Designing a minibinder for an Ancylobacter FkbM protein

The target is a methyltransferase FkbM domain-containing protein from Ancylobacter, and the sequence used may cover just one domain. Its site combines a largely nonpolar helix face with neighboring strands and loops.

Target sequence: MGFEPVSRRLWKELAGKGGTFVDAGTYTGFYAMLAALNGADRVHAFEANPIVVPRLLANLALNEIGQVEVHPHALARRSGQRIAIRGKTGLNSAASLIGDGPAIGSASTLALDDVGLADLAAIKIDVERSELDMLRGGENIIRRCKPHILIELLDDIGPVDGLLRDWGYVGTPTDAHMYHYHA

Starting binder, 70 residues: TIEELLEEIDELLDEAKEKFGDDDDDYDAYVDVVQDAFDKSFGKIIPGADKDSVIKALKAFIDALREKLK

Co-folded model of the target and the binder:
């Protein structure tokens, strides 16, 4: 049994239909590469952690993945701000824009609407408590394109679920803490 | 040699942590050093991840970290 088996299968199936994919909080690039290898035309991968990005780039190069565009920015409501990236313990495999852990870096912000995407087939969101800000920053492209949304929600899903329902989405769980929203 | 560059980056990050400390506060000298080196090495958008471009960026990050550790 592998890591997130239902979510991985869904992501592969969506990628097989082609189109543009966004991987918000791509970490070392697993879902970005999965989409690229399974039929996505373009992938925009967002990772702001300065310790992780070198590894992400190496993974893409070693696997010869050429259709992934890496954005070293934190997706947020508004572009052009500088924000802290925080960890839980100082030895951090997960980073958050919001939290009480020590700062492990900083990032400039980018609103998804400002990326200039013409189309969007699916988006994976793993941004640790910044989901609402990210979604608000992409409100125009998300409501226009109605992408499939695969999202990790570690806490109360109510605020995110409410927003996505207001936008016409229906959500179902896929794996632990993972949800698929579609319109 | 990408693997060798990653190993060198890991060693330099460990060295920076030893030299500049790690603090429970929101911000410390280690974070500033790493972030400054990162900003100098990586652009706003990295179009595709071809091997030569990645190697160049990793070497730039190594050079920036070494400069900070002097």

At the start, binder helices 1 and 3 lie against the target helix around P54, L57 and A58, while helix 2 reaches target P50, P72 and I104. All structures and effects described here come from computation, and none from experiment. Each variant is made from, and compared with, the best design so far, called the template.

Q: How do D26S, F38P and I45V alter the binder's interaction with the target?

A: The predicted interaction is diminished. In the template, binder F38 rests against target P50, V53 and P72, while binder loop residues D26 and I45 only graze the surface. The variant cannot be placed reliably, but proline is a plausible cause, since it removes the aromatic ring and tends to break helices.

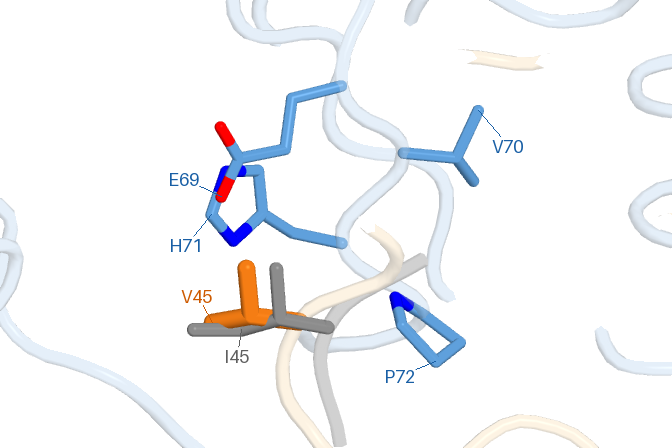
Binder edit I45V near target E69, V70 and H71, with the old side chain gray, the new one orange and target residues blue. These views use one predicted model apiece and draw its polar contacts as dashes; the description keeps to bonds found in a majority of the models.

Q: Is binding increased, decreased or unchanged by L13P, V31F and G48A?

A: Decreased, by prediction, with no dependable model of the complex. Proline may disrupt helix 1, phenylalanine adds bulk where binder V31 meets target I104 and G105, and alanine restricts a loop near target V68. These effects cannot be separated.

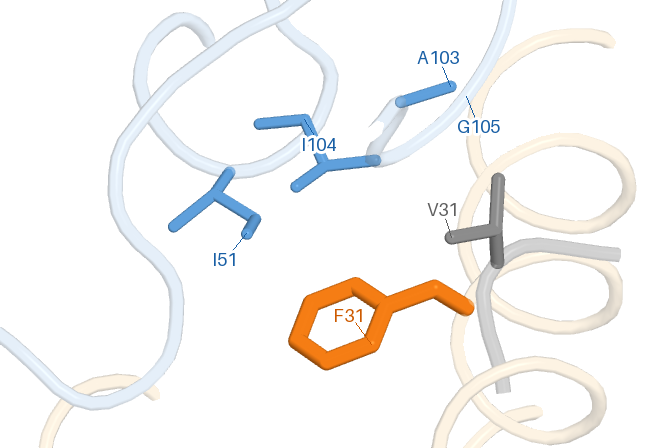
Binder edit V31F near target I51, I104 and G105.

Q: Which direction does binding move with D24E, F38V and K44D?

A: Downward, as computed, and the variant's placement is uncertain. Binder D24 has no lasting contact, and K44 only brushes target V70 and H71. Valine at 38 probably cannot fill the space the ring occupies among target P50, V53 and P72.

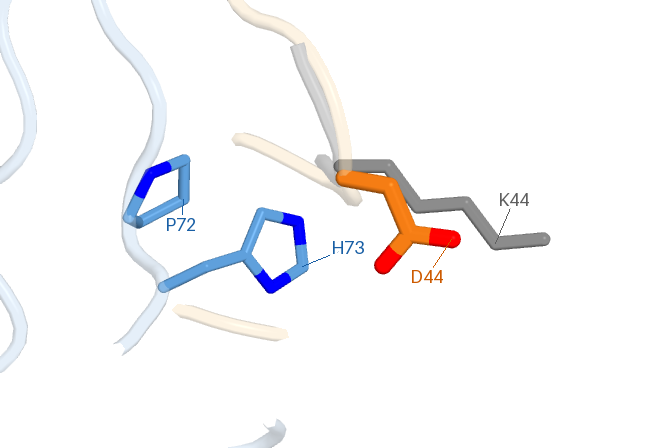
Binder edit K44D near target P72 and H73.

Q: Would the binder bind better or worse after K44D alone?

A: Better, in the prediction, and this becomes the template. Binder D44 lies against target H73 and hydrogen bonds to it through its own backbone, while binder I46 gains contact with target P72. The shorter, acidic side chain may let the loop settle closer. This also points to the other edits, most likely F38V, as the previous variant's problem.

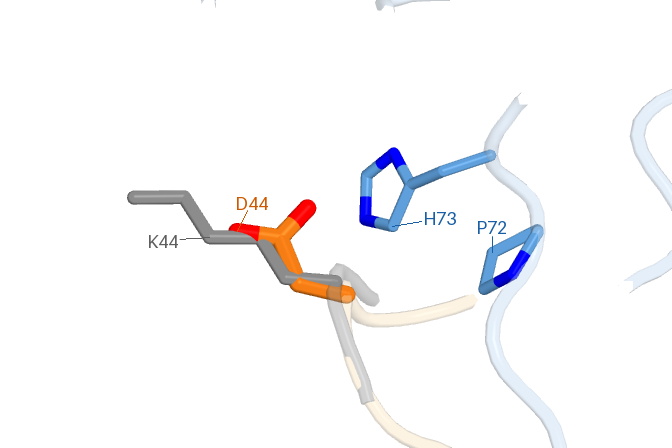
The single binder edit K44D beside target P72 and H73.

Q: Relative to the template, is the E3D, D44V, I46A variant a tighter or a looser binder?

A: Much looser, by prediction, with no trustworthy pose. In the template, binder E3 meets target L62, D44 meets target H73, and I46 nestles among target L57, V70 and P72 while pairing backbones with V70. Changing both 44 and 46 plausibly unseats the loop.

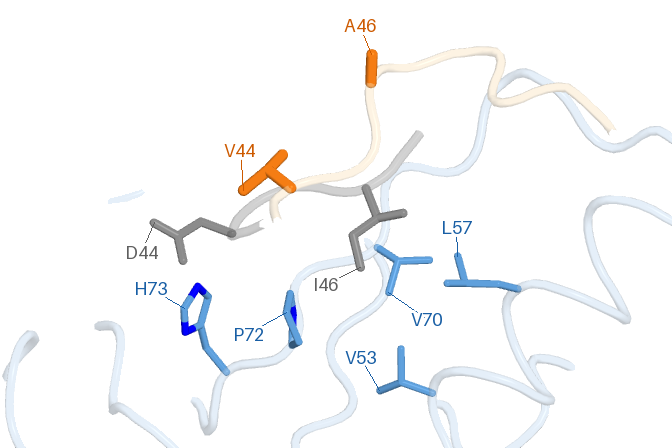
Binder edits I46A and D44V, laid onto the template's pose, near target L57, V70, P72 and H73.

Q: How do K17M, Y27F and D44M alter the interaction?

A: The computed interaction is greatly diminished, and the new contacts cannot be read with confidence. Binder Y27 hydrogen bonds to the backbone of target A103, and phenylalanine lacks its hydroxyl. The variant also gives up the helpful D44, along with K17 near target T89, so several causes are possible.

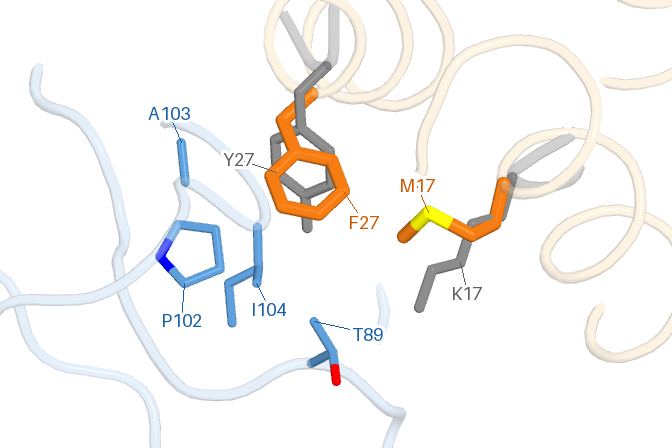
Binder edits Y27F and K17M near target T89, P102 and A103.

Q: Does I46V leave binding increased, decreased or unchanged?

A: Predicted binding is decreased. Binder V46 only skims target V70, losing isoleucine's backbone pairing there and its contact with target L57 and P72. Helix 1 also loses contact with target I51 and P54. Valine is just one carbon smaller, which suggests that this nonpolar patch needs isoleucine's reach.

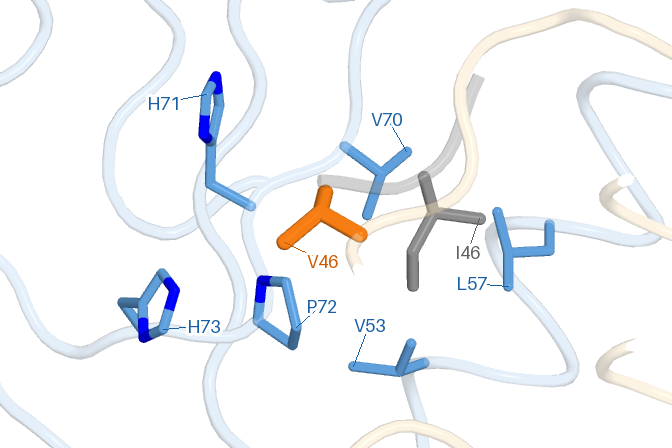
Binder edit I46V near target L57, V70 and P72.

Q: Which way does binding move with Y27S, V31Y, D32E and L58F?

A: Upward, as modelled, and all four edits enter the template. In helix 3, binder F58 keeps leucine's contact with target P54 and extends to target L57 and A58. Binder Y31 trades target A103 and G105 for I51, S27 gives up the bond to target A103, and E32 stays off the interface. Elsewhere, binder Y30 reaches target I51, and binder K51 forms a salt bridge with target E64. Broader aromatic cover of nonpolar surface may explain the gain, though no edit is isolated.

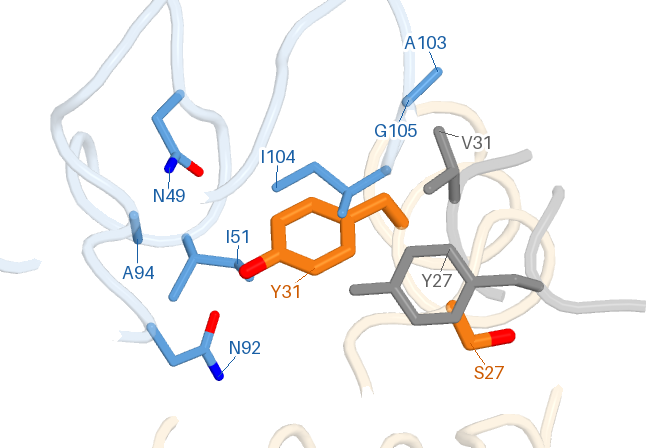
Binder edits V31Y and Y27S near target I51, A103 and I104.

Q: Would the binder bind better or worse after D28E, Q35R and F38Y?

A: Worse, the prediction says. All three sit in helix 2. Binder E28 loses aspartate's hydrogen bond to the backbone of target I104, R35 gains one to the backbone of target A48, and Y38 keeps phenylalanine's partners. Binder Y31 shifts off target I51 toward other neighbors. The new contacts apparently do not repay the losses.

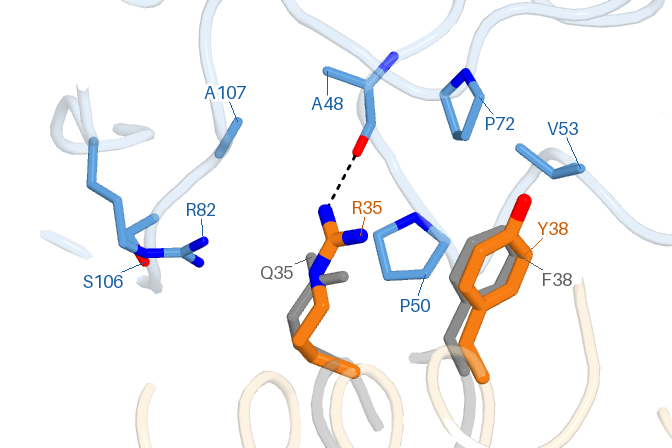
Binder edits Q35R and F38Y near target A48, P50, V53 and P72.

Q: Is the Q35G variant tighter or looser than the template?

A: Looser, as computed. Binder Q35 leans on target P50, whereas glycine only grazes target R82 and S106. Binder Y30 and Y31 both leave target I51, although binder D26 gains a salt bridge with target R86. Glycine removes a side chain and may also make helix 2 less steady.

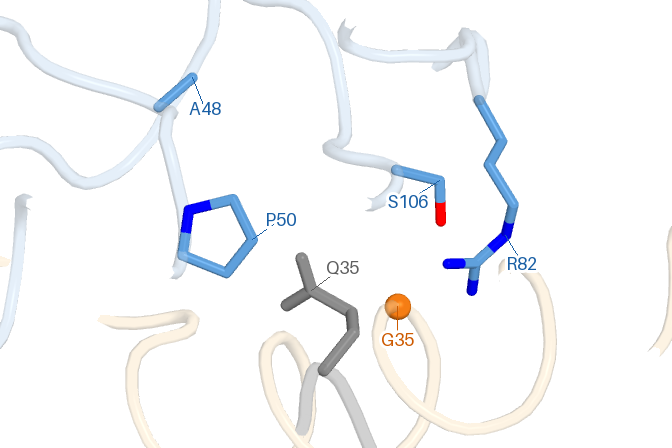
Binder edit Q35G near target P50, R82 and S106.

Q: How do D10E, D28N, F38I and V54A alter the interaction?

A: The predicted interaction is sharply diminished. Binder E10 keeps the salt bridge with target R55, and N28 still bonds to target I104. Binder I38, however, leaves target P50 and P72 for P54, and binder A54 falls short of target L57. Lost nonpolar packing is the likeliest explanation.

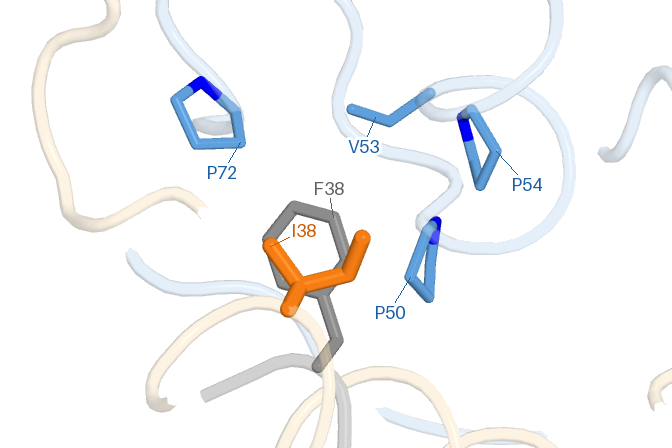
Binder edit F38I near target P50, V53, P54 and P72.

Q: Is binding increased, decreased or unchanged with Y31R, G43E, D44N and F58I?

A: Greatly decreased, by prediction. Binder R31 lies along target A103 to G105 and leaves target I51. Neither E43 nor N44 in the binder loop holds a steady contact, so the link to target H73 disappears. Binder I58 scarcely reaches the helix that phenylalanine covers. Weakening separate parts of the interface together may explain the size of the drop.

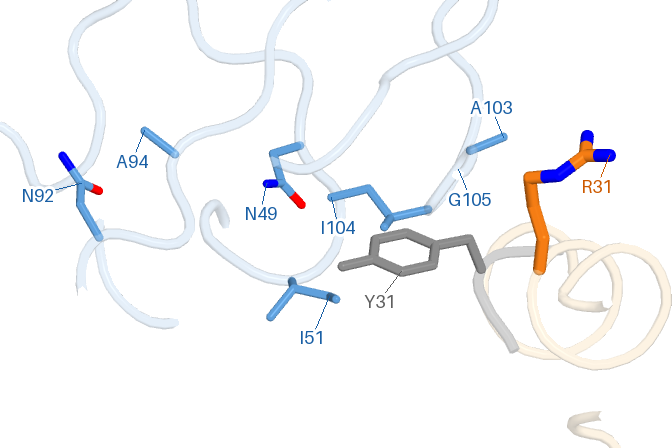
Binder edit Y31R near target I51, A103, I104 and G105.

Q: Which direction does binding move with Y31A, P47K and A49P?

A: Predicted binding moves upward, and the template takes all three edits. Binder A31 fits against target A103, I104 and G105, and binder Q35 regains a hydrogen bond to the backbone of target S106. In the loop, K47 meets target E69, while P49 sits on target L57 and L60 where alanine meets target I65 and G66. The salt bridge to target E64 is lost. A small residue may seat helix 2 better, and proline may stiffen the loop, but their shares are unknown.

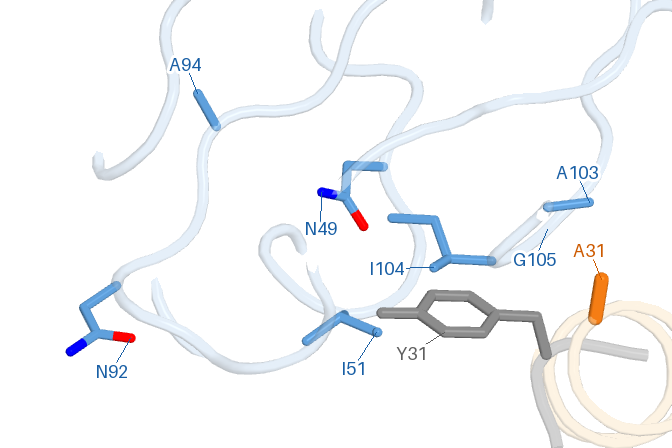
Binder edit Y31A near target I51, A103, I104 and G105.

Q: Would the binder bind better or worse after D10E, Q35G and A57L?

A: Neither; binding is expected to be similar, and the template stays. Binder E10 still pairs with target R55, and the new leucine hardly reaches the target. Binder G35 loses target P50 and S106, but its backbone bonds to target R82, which also forms a salt bridge with binder D39. Binder D44 lets go of target H73. Gains and losses seem to cancel.

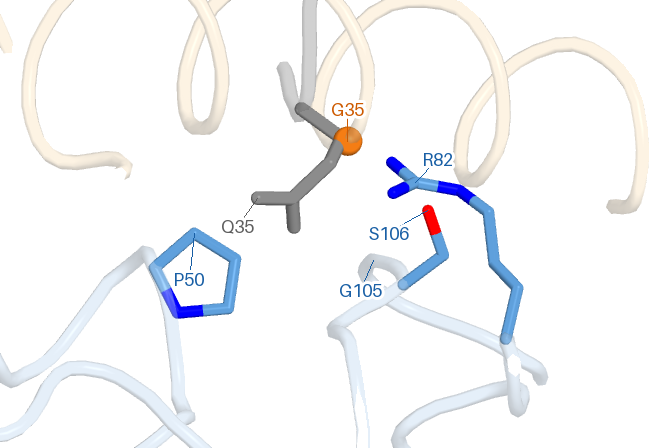
Binder edit Q35G near target P50, R82, G105 and S106.

Q: Against the template, is the D28E, Q35G, I45Y variant tighter or looser?

A: Looser, as modelled. Binder Y45 keeps target H71 and adds E69, but G35 again gives up target P50 and S106, and E28 has no stable partner. Helix 1 loses contacts with target I51 and L62. The salt bridge from binder D39 to target R82 appears again, seemingly without making up the difference.

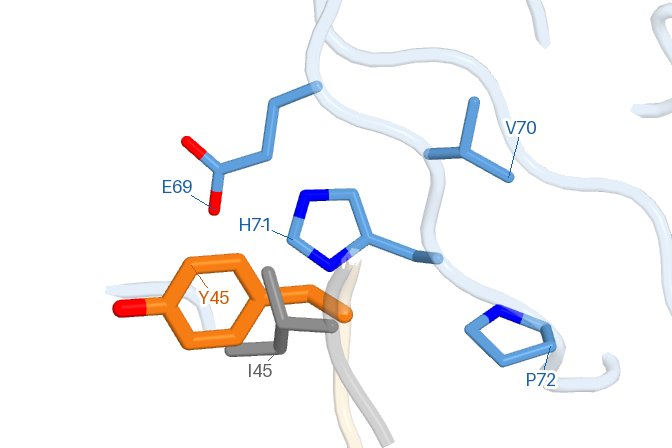
Binder edit I45Y near target E69 and H71.

Q: How do I2V, L13M, I45M and F61L alter the interaction?

A: It is strongly diminished in the prediction. Binder V2 loses target L62, and binder L61 only skims target P54, which phenylalanine covers. Both methionines keep the earlier contacts, with M45 adding target E69. These modest changes do not fully explain so large a drop.

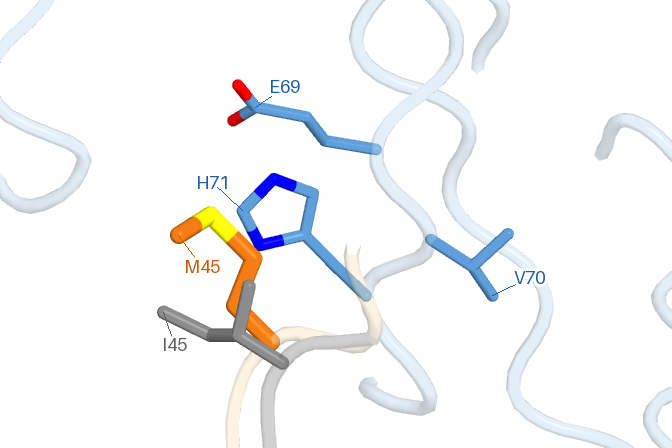
Binder edit I45M near target E69, V70 and H71.

Q: Do K17F, F42L, K47L and F58W leave binding increased, decreased or unchanged?

A: Greatly decreased, as computed, with no reliable placement. In the template, binder K17 and K47 touch target T89 and E69, while binder F42 and F58 press on the target helix. Tryptophan may be too large there, or leucine too small, and replacing the lysines also makes the surface greasier.

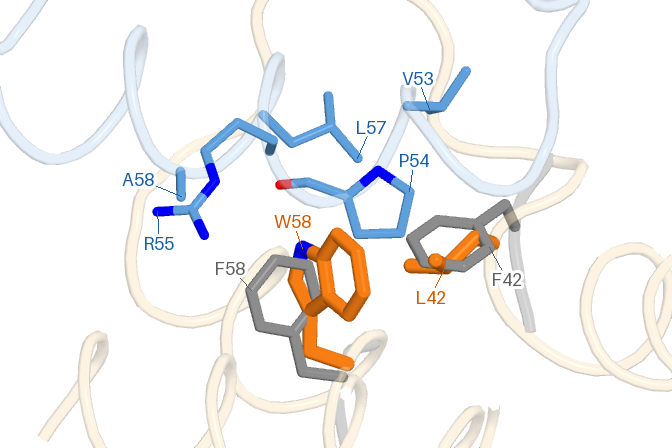
Binder edits F58W and F42L, laid onto the template's pose, near target P54, L57 and A58.

The best design overall is the template formed by Y31A, P47K and A49P. Relative to the start it carries Y27S, V31A, D32E, K44D, P47K, A49P and L58F. It is predicted to bind far better, with a confidently modelled interface.

Final binder: TIEELLEEIDELLDEAKEKFGDDDDDSDAYAEVVQDAFDKSFGDIIKGPDKDSVIKAFKAFIDALREKLK

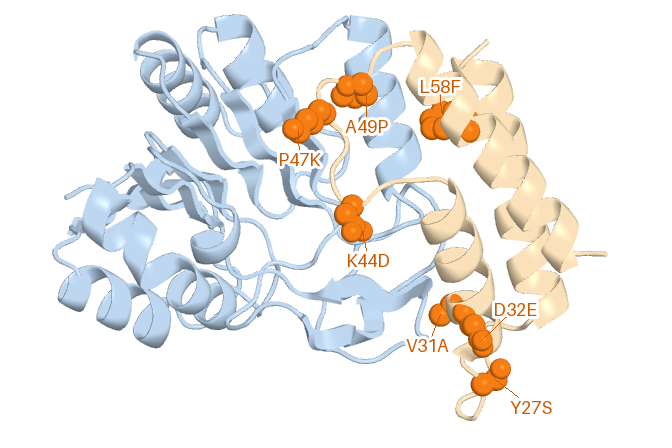
The final complex, with the target pale blue, the binder pale orange and side chains that differ from the start as orange spheres.

Against this target, the predictions favor broad nonpolar cover of the helix around P54, L57 and A58. Binder F42, F58 and F61 supply it with I2, L6, P49 and V54, and an acidic residue at binder position 10 pairs with target R55. On binder helix 2, they favor phenylalanine at 38 against target P50, V53 and P72, and glutamine at 35 beside target S106. Alanine at 31 suits the stretch around target I104, though it is never tested alone.

In the binder loop, single edits support aspartate over lysine at 44, beside target H73, and isoleucine over valine at 46. The backbones of binder I46 and G48 pair with target V70 and V68. The predictions argue against shortening 46 or putting glycine at 35 without compensating contacts. Less directly, since those edits come in groups, they also disfavor proline inside helices and replacing the interface phenylalanines.